Researcher: The target is tRNA pseudouridine(55) synthase from a Planctomycetota bacterium: MTENDPQTDAETTDRPIDSADGLPCVPQRILFEGRYRKLIRGVPQTVFHCPDCRGKGCDHCEGLGRLALDSVQDWIARVAMPRFKARRNKFHGAGREDIDVLMLGTGRPFVFEMSKCKRLDVNLEQLALDVAERSGGAVELVDLRYCEKAQVAVIKETLHAKTYQLKVDFPEGAPAAEEMAAKLDDLVAQGRFEITQRTPQRVAHRRADRNRVRWITVEKWAVDGEGIRVDLDSAHGTYIKEFVSGDEGRNEPNLADLLGAPARCVQLDVLRIHEN

The starting design, a 70-residue minibinder, is: MSEGMRELVRRALKRLRKYMAEIAKLLKAGNYKEAEKARKKMIRFLKAFLEYMDENGDGDDDDDDDDDDN

The predicted pose of the binder on its target:
Amino acid sequence: MTENDPQTDAETTDRPIDSADGLPCVPQRILFEGRYRKLIRGVPQTVFHCPDCRGKGCDHCEGLGRLALDSVQDWIARVAMPRFKARRNKFHGAGREDIDVLMLGTGRPFVFEMSKCKRLDVNLEQLALDVAERSGGAVELVDLRYCEKAQVAVIKETLHAKTYQLKVDFPEGAPAAEEMAAKLDDLVAQGRFEITQRTPQRVAHRRADRNRVRWITVEKWAVDGEGIRVDLDSAHGTYIKEFVSGDEGRNEPNLADLLGAPARCVQLDVLRIHEN
Amino acid sequence: MSEGMRELVRRALKRLRKYMAEIAKLLKAGNYKEAEKARKKMIRFLKAFLEYMDENGDGDDDDDDDDDDN
């Protein structure tokens, strides 16, 4: 993690000045879209800007302008902003993953928006390569292309199935290995199945209390320490942690019941966000 | 709580202690209008941080807010 810490900042600020490309232009808004991968844990998607100064730096933030962790947004901005000669940026993601969740595979759709850019036609393929290099491989960008503001709504409103890798532990002990393997193999062979999820208790303060039908496909599994690792696909809006635990009967079926022992999702990584 | 989340919380607490020290200093100096302004900034910071944590702290899939189906 320390390589993703700004403590190597002298090297990240020493980028070749002559690597900037693009053509001079009247100040204008420029957006590009693509997908990002996040290959290191502990990286938030976006910056928490200091509310007092909105990133400019003030006495409360000791000039930093933020409550500092390096984010996906920061790694993109460090390369993009100087090349476009942009004044400000906004990051628009198609959803987000938790700080300690990896975003792998084809990546998560996003739009990067810049204001008052003084250069246009910056080479996006080279920009992507440089983001990967500057972040030490923590952030990768794929399929970059220029886009219009309207694309922000499109990526936020498009629903995507996802593939997750879960790490599951058994707080009251795992089922017998042979029995558990048979049940998991049966789930893999079953293919897609439906579950009914009542609004999770953990989000009841901000979501309407109702039942939702979702689908799941268990793709594969393996033993992982005293627990298991499971790859599964799910419909958009599926509460994976509650599918694993059952959420006190609010999920039917659920993995704990299907395996015959209490189960808990202790790690959840996004392997793929499917195209529609 | 993950190590990344613990570090974020540590930094937020450091910021809150700084606001509290500023407010105390202003109150001791009789600068009550400035102390109230600092208090409002502290509350705004705390609200923004808690909102950020709610969006990033559940450790689940990334579509929670889109699940209301419209």
């Amino acid at each position: 993690m320390t390589e993703n810490d700004p403590q190597t900042d002298a090297e990240t600020t020493d980028r070749p000045i002559d690597s900037a490309d693009g053509l001079p232009c009247v100040p204008q808004r420029i957006l590009f879209e693509g997908r990002y991968r996040k290959l290191i844990r502990g990286v938030p998607q976006t910056v928490f800007h200091c509310p007092d100064c909105r990133g400019k730096g003030c006495d409360h933030c000791e000039g930093l302008g933020r409550l500092a962790l390096d984010s996906v947004q920061d790694w993109i901005a460090r390369v993009a902003m100087p090349r476009f000669k942009a004044r400000r940026n906004k990051f628009h993601g198609a959803g987000r993953e938790d700080i300690d969740v990896l975003m792998l595979g084809t990546g998560r759709p996003f739009v990067f928006e810049m204001s008052k850019c003084k250069r246009l036609d910056v080479n996006l393929e080279q920009l992507a390569l440089d983001v990967a290099e500057r972040s030490g491989g923590a952030v990768e960008l794929v399929d970059l292309r220029y886009c219009e503001k309207a694309q922000v709504a499109v990526i936020k409103e498009t629903l995507h199935a996802k593939t997750y890798q879960l790490k599951v532990d058994f707080p009251e002990g795992a089922p017998a290995a042979e029995e558990m393997a048979a049940k998991l193999d049966d789930l893999v062979a079953q293919g897609r199945f439906e579950i009914t999820q009542r609004t999770p208790q953990r989000v009841a303060h901000r979501r309407a209390d109702r039942n939702r039908v979702r689908w799941i496909t268990v793709e594969k599994w393996a033993v992982d320490g005293e627990g298991i690792r499971v790859d599964l696909d799910s419909a958009h809006g599926t509460y994976i942690k509650e599918f694993v635990s059952g959420d006190e009967g609010r999920n039917e079926p659920n993995l704990a019941d299907l395996l015959g022992a209490p189960a808990r999702c202790v790690q959840l990584d996004v392997l793929r966000i499917h195209e529609n | 709580m993950s190590e990344g989340m613990r570090e974020l919380v540590r930094r937020a607490l450091k910021r809150l202690r700084k606001y509290m020290a500023e407010i105390a200093k202003l109150l001791k100096a009789g600068n009550y209008k400035e102390a109230e302004k600092a208090r409002k900034k502290m509350i705004r910071f705390l609200k923004a941080f808690l909102e950020y944590m709610d969006e990033n702290g559940d450790g689940d899939d990334d579509d929670d807010d889109d699940d209301d189906d419209n």

What is the site like?

Modeller: It is mostly target loops, with hydrophobic Phe48, Leu67 and Ile99, acidic Asp52 and Asp98, and arginines including Arg202, Arg206 and Arg212. All structures and binding effects here are predictions, not measurements.

Researcher: Each candidate is made from the best design so far, the template. What does binder Arg11 to Gly do?

Modeller: Predicted affinity stays about the same, so the template stands. The starting design has no reliable placement on the target for comparison. Gly11, in helix 1, only grazes target Leu67.

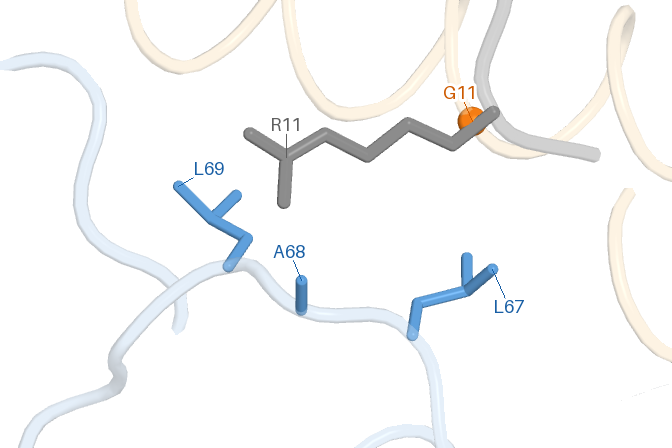
Binder Arg11 to Gly near target Leu67, Ala68 and Leu69, with the old side chain gray, the new residue orange and target residues blue. The close-ups each come from a single predicted structure, whose polar contacts are dashed; the text goes by what most predictions agree on, which may be fewer bonds.

Researcher: What about Glu3 to Trp, Asp54 to Ala, Gly59 to Ile and Asp60 to Glu together?

Modeller: That candidate comes out behind in the prediction and is dropped. It adds hydrophobic side chains across the three helices, but without a trustworthy pose, contacts cannot explain the loss.

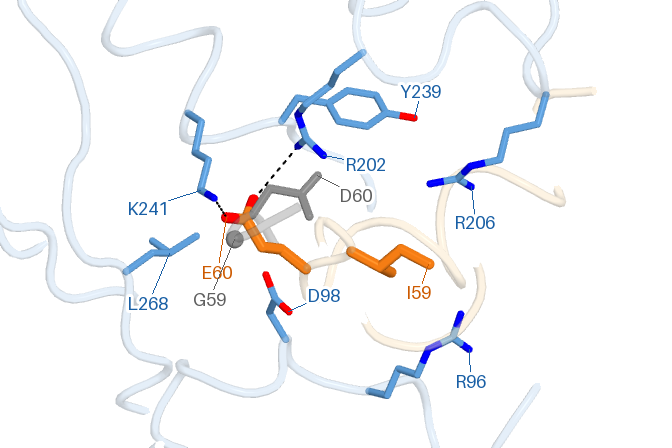
Binder Asp60 to Glu and Gly59 to Ile, with target Arg96, Asp98, Arg202 and Tyr239.

Researcher: And Lys18 to Arg?

Modeller: The modelled interaction is essentially unchanged. This helix 1 position keeps its positive charge, the placement remains uncertain, and the template keeps lysine.

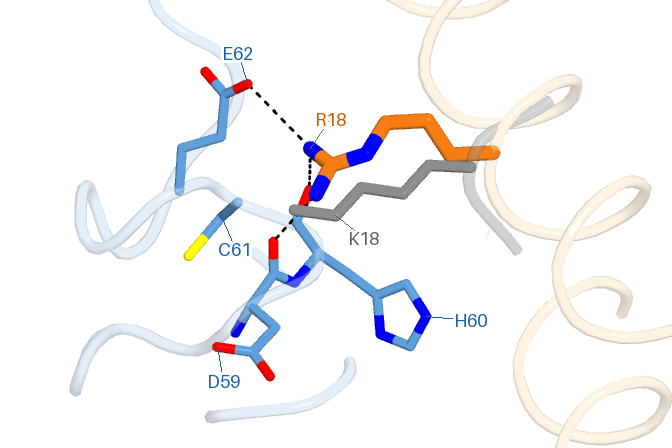
Binder Lys18 to Arg, with target His60 and Glu62.

Researcher: What happens with Asp68 to Glu?

Modeller: It finishes level in the prediction and is not kept. The longer acid, in the binder's tail, rests against target Arg207 to no evident benefit.

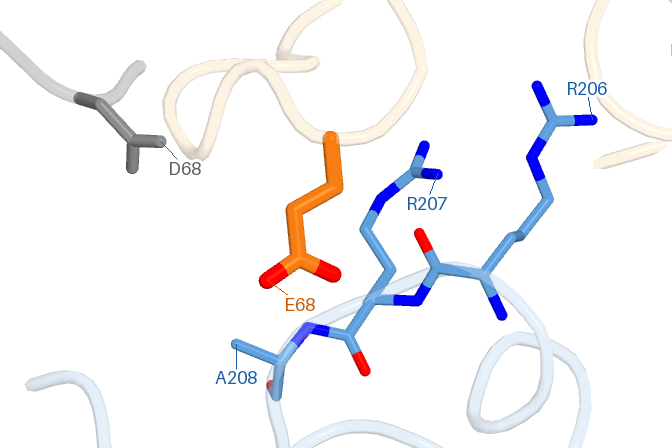
Binder Asp68 to Glu near target Arg207, with the old binder superimposed on the new pose.

Researcher: How does Arg11 to Ala fare?

Modeller: Predicted affinity holds steady, and arginine stays. Alanine generally suits a helix, but this candidate has no dependable pose to interpret.

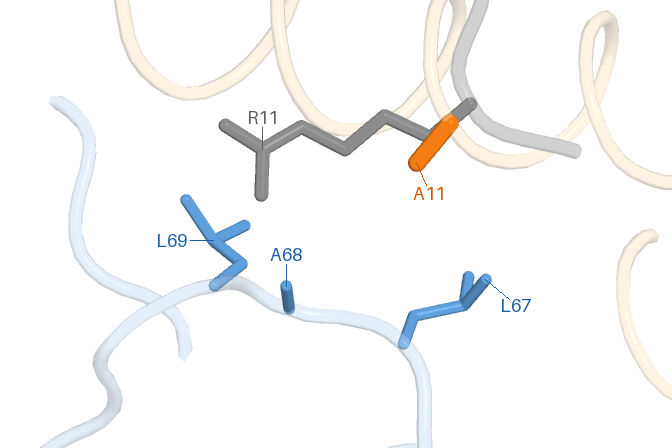
Binder Arg11 to Ala, with target Leu67, Ala68 and Leu69.

Researcher: And Asp66 to Met?

Modeller: The prediction is about even, leaving the template as it is. A tail acid becomes a hydrophobic side chain that finds no consistent partner on the target.

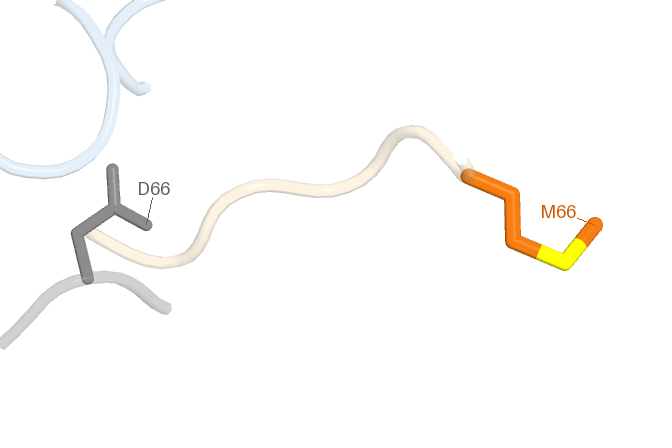
Binder Asp66 to Met, with the old binder superimposed on the new pose.

Researcher: What about Gly57 to Glu, Asp58 to Asn, Gly59 to Ala and Asp61 to Ala?

Modeller: Predicted affinity increases greatly, and this becomes the template. The previously unplaced stretch now has defined contacts. Binder Asn58, in a loop, hydrogen-bonds to target Arg202, lies against target Val203, and bonds through its backbone to target Asp98 and Arg206. In helix 3, binder Ala59 nestles against target Arg96, Glu97 and Asp98, with a backbone hydrogen bond to the last. Binder Ala61 meets target Val203, and its backbone bonds to target Arg207. Binder Glu57, ending helix 2, makes only glancing contact.

Replacing glycines may steady the backbone, and removing aspartates may ease repulsion near target Asp98, but no substitution can be credited alone.

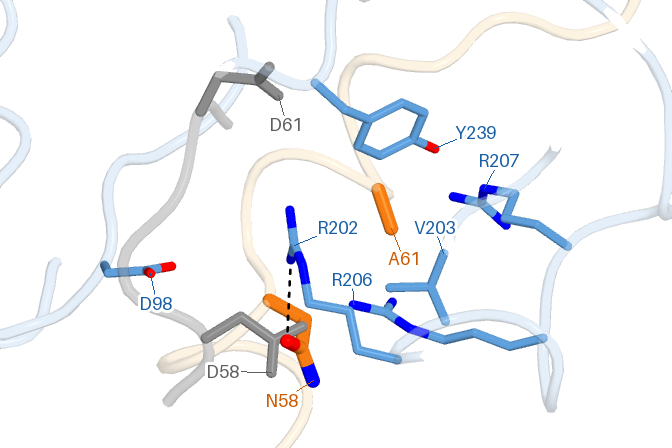
Binder Asp61 to Ala and Asp58 to Asn near target Asp98, Arg202, Val203 and Arg207, with the old binder superimposed on the new pose.

Researcher: What do Arg11 to Lys, Tyr19 to Glu, Phe49 to Ile and Asp64 to Asn do?

Modeller: The modelled interaction gets much weaker, so none is kept. The candidate no longer has a reliable pose. In the template, binder Arg11 contacts target Leu67 and Ala68, binder Tyr19 hydrogen-bonds to target Asp52, and binder Phe49 covers target Phe48 and Leu67. Binder Asp64 forms salt bridges with target Arg212 and Arg214. An acid facing target Asp52, a smaller hydrophobic group and a lost tail charge could each contribute.

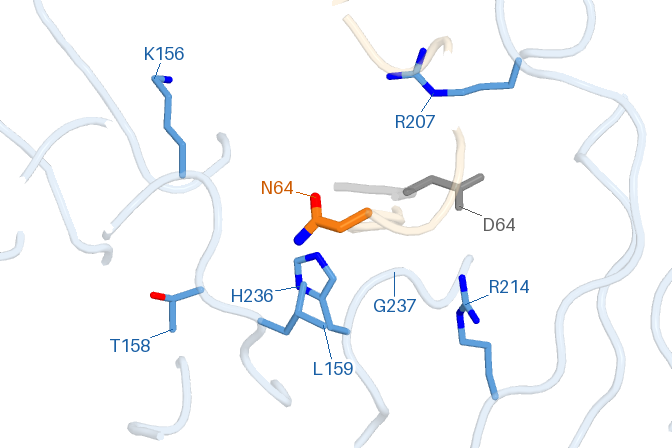
Binder Asp64 to Asn near target Arg207 and Arg214, with the candidate superimposed on the template's pose.

Researcher: And Asn56 to Ile?

Modeller: Predicted affinity decreases, so asparagine stays. Either residue, in helix 2, touches target Ile99 and shares a backbone hydrogen bond with it. The cost may lie nearby: binder Asn58 loses its backbone bonds to target Asp98 and Arg206. Binder Asp60 leaves target Tyr239 and gains a backbone bond to target Asp98, but this brings like charges close.

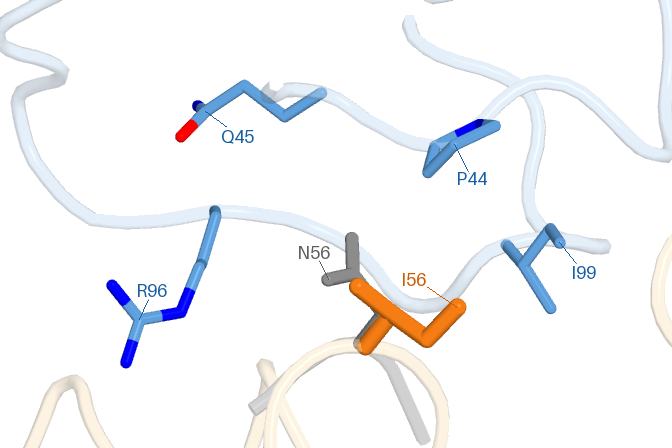
Binder Asn56 to Ile, with target Pro44, Arg96 and Ile99.

Researcher: How about Tyr19 to Phe?

Modeller: It falls behind in the prediction and is discarded. The ring, on helix 1, still meets target His60, but the hydrogen bond and packing with target Asp52 disappear, suggesting that the hydroxyl matters. Binder Asp63 also loses its hold on target His236.

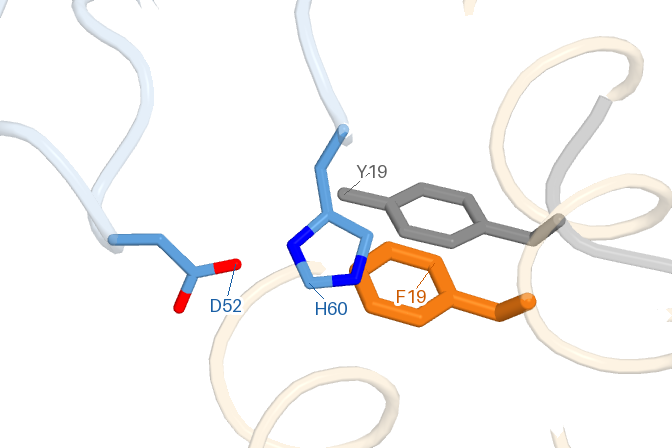
Binder Tyr19 to Phe, with target Asp52 and His60.

Researcher: What does Arg15 to Met do?

Modeller: The modelled interaction gets stronger, and Met15 joins the template. Arginine, on helix 1, lies against target His60 and Cys61 and bonds to the histidine's backbone. Methionine gives up that bond but keeps both neighbours and adds target Cys50 and Leu67. A flexible, nonpolar side chain probably suits this largely hydrophobic patch better. Elsewhere, the backbone of binder Gly4 gains a hydrogen bond to target Asp100.

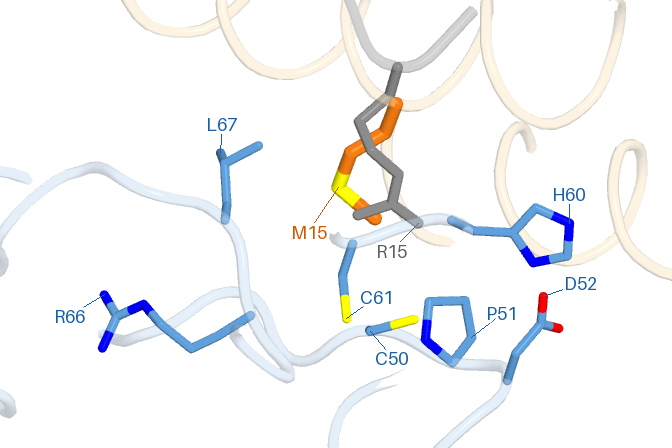
Binder Arg15 to Met, with target Cys50, His60, Cys61 and Leu67.

Researcher: And Arg11 to Ala on this template?

Modeller: It comes out ahead in the prediction and is carried forward. Alanine keeps contact with target Leu67 while losing arginine's packing and hydrogen bond with target Ala68, so the contacts do not explain the gain. The same substitution is neutral in the starting design, so its value may depend on a settled pose or on binder Met15, one helical turn away.

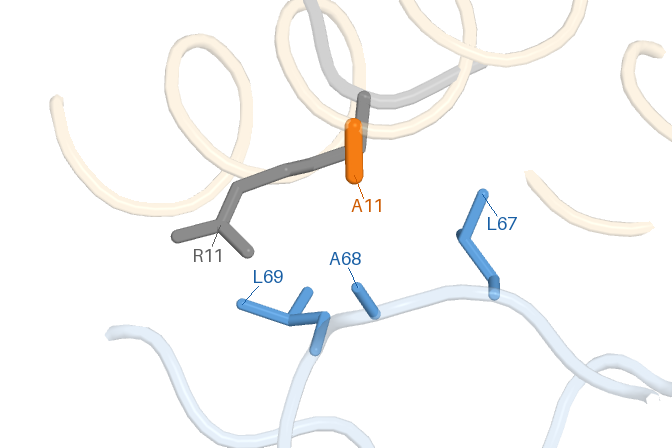
Binder Arg11 to Ala, with target Leu67, Ala68 and Leu69.

Researcher: What about Ala38 to Glu?

Modeller: Predicted affinity hardly moves, and alanine remains. This helix 2 position goes from having no lasting contact to hydrogen-bonding with target His60, while binder Glu22 loses its bond to that histidine. The exchange may simply cancel out.

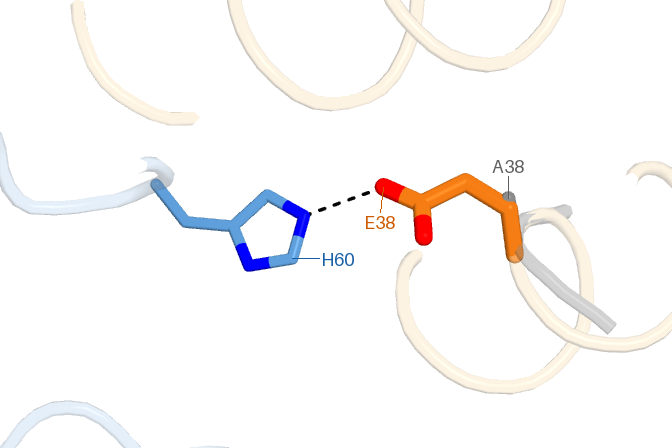
Binder Ala38 to Glu, with target His60.

Researcher: How do Tyr52 to Phe, Glu57 to Lys, Asn58 to Asp and Asp66 to Pro fare?

Modeller: Predicted affinity decreases sharply, and the template stands. Binder Phe52 retains target Pro44 and Phe48 but loses target Val47 and tyrosine's hydrogen bond to the backbone of target Thr46. Binder Lys57 finds no stable partner, binder Asp58 lacks asparagine's hydrogen bonds, and binder Pro66 forfeits the salt bridge to target Arg212. Those polar losses are plausible causes, but the pose also shifts, and the effects cannot be separated.

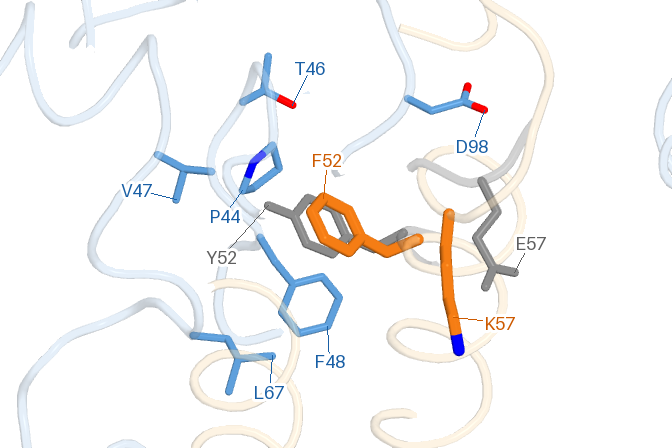
Binder Tyr52 to Phe and Glu57 to Lys, with target Pro44, Thr46, Phe48 and Asp98.

Researcher: And Ala11 to Lys, Lys18 to Leu, Glu22 to Asp and Ala61 to Gly?

Modeller: The candidate roughly ties in the prediction and is not adopted. Binder Lys11 adds a hydrogen bond to the backbone of target Ala68, whereas binder Leu18 loses the salt bridge to target Glu62. Binder Asp22 preserves the bond to target His60, and binder Gly61 trades contact with target Val203 for a backbone bond to target Arg207. Gains and losses may balance.

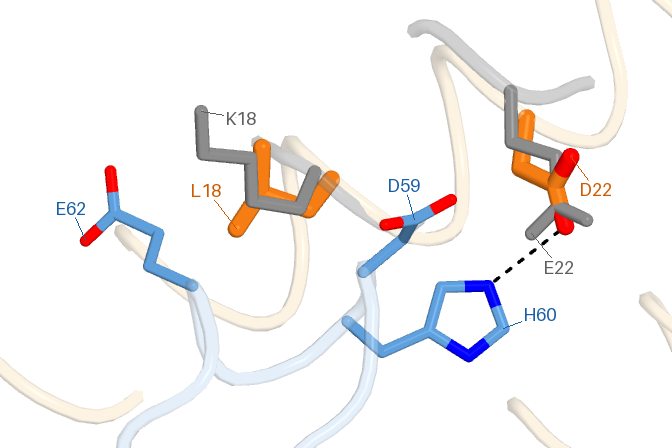
Binder Lys18 to Leu and Glu22 to Asp, with target Asp59, His60 and Glu62.

Researcher: Which design is best overall?

Modeller: The one carrying Arg11 to Ala, Arg15 to Met, Gly57 to Glu, Asp58 to Asn, Gly59 to Ala and Asp61 to Ala. It is far ahead of the start in the prediction, with a confidently modelled interface: MSEGMRELVRAALKMLRKYMAEIAKLLKAGNYKEAEKARKKMIRFLKAFLEYMDENENADADDDDDDDDN

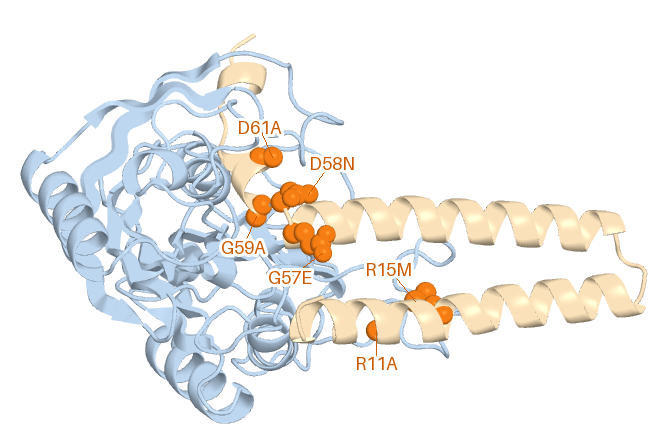
The whole final complex, with the target pale blue, the binder pale orange and side chains that differ from the start as orange spheres.

Researcher: So what does this target want from a binder?

Modeller: On binder helix 1, the predictions favor alanine at 11 and nonpolar methionine at 15 beside target Leu67, with tyrosine at 19 to hydrogen-bond to target Asp52. On helix 2, aromatic Phe45, Phe49 and Tyr52 gather around target Phe48, though none is tested alone.

They also favor binder Glu57, Asn58, Ala59 and Ala61 as a group, placing compact, neutral residues by target Asp98 and Val203. Beyond these, binder acids such as Asp62, Asp64 and Asp66 pair with the target's arginines.

The predictions argue against removing the hydroxyl at binder position 19 or putting isoleucine at 56. With less certainty, since the evidence comes from combined substitutions, they also discourage an acid at 58, losing the hydroxyl at 52, and neutralizing 64 or 66.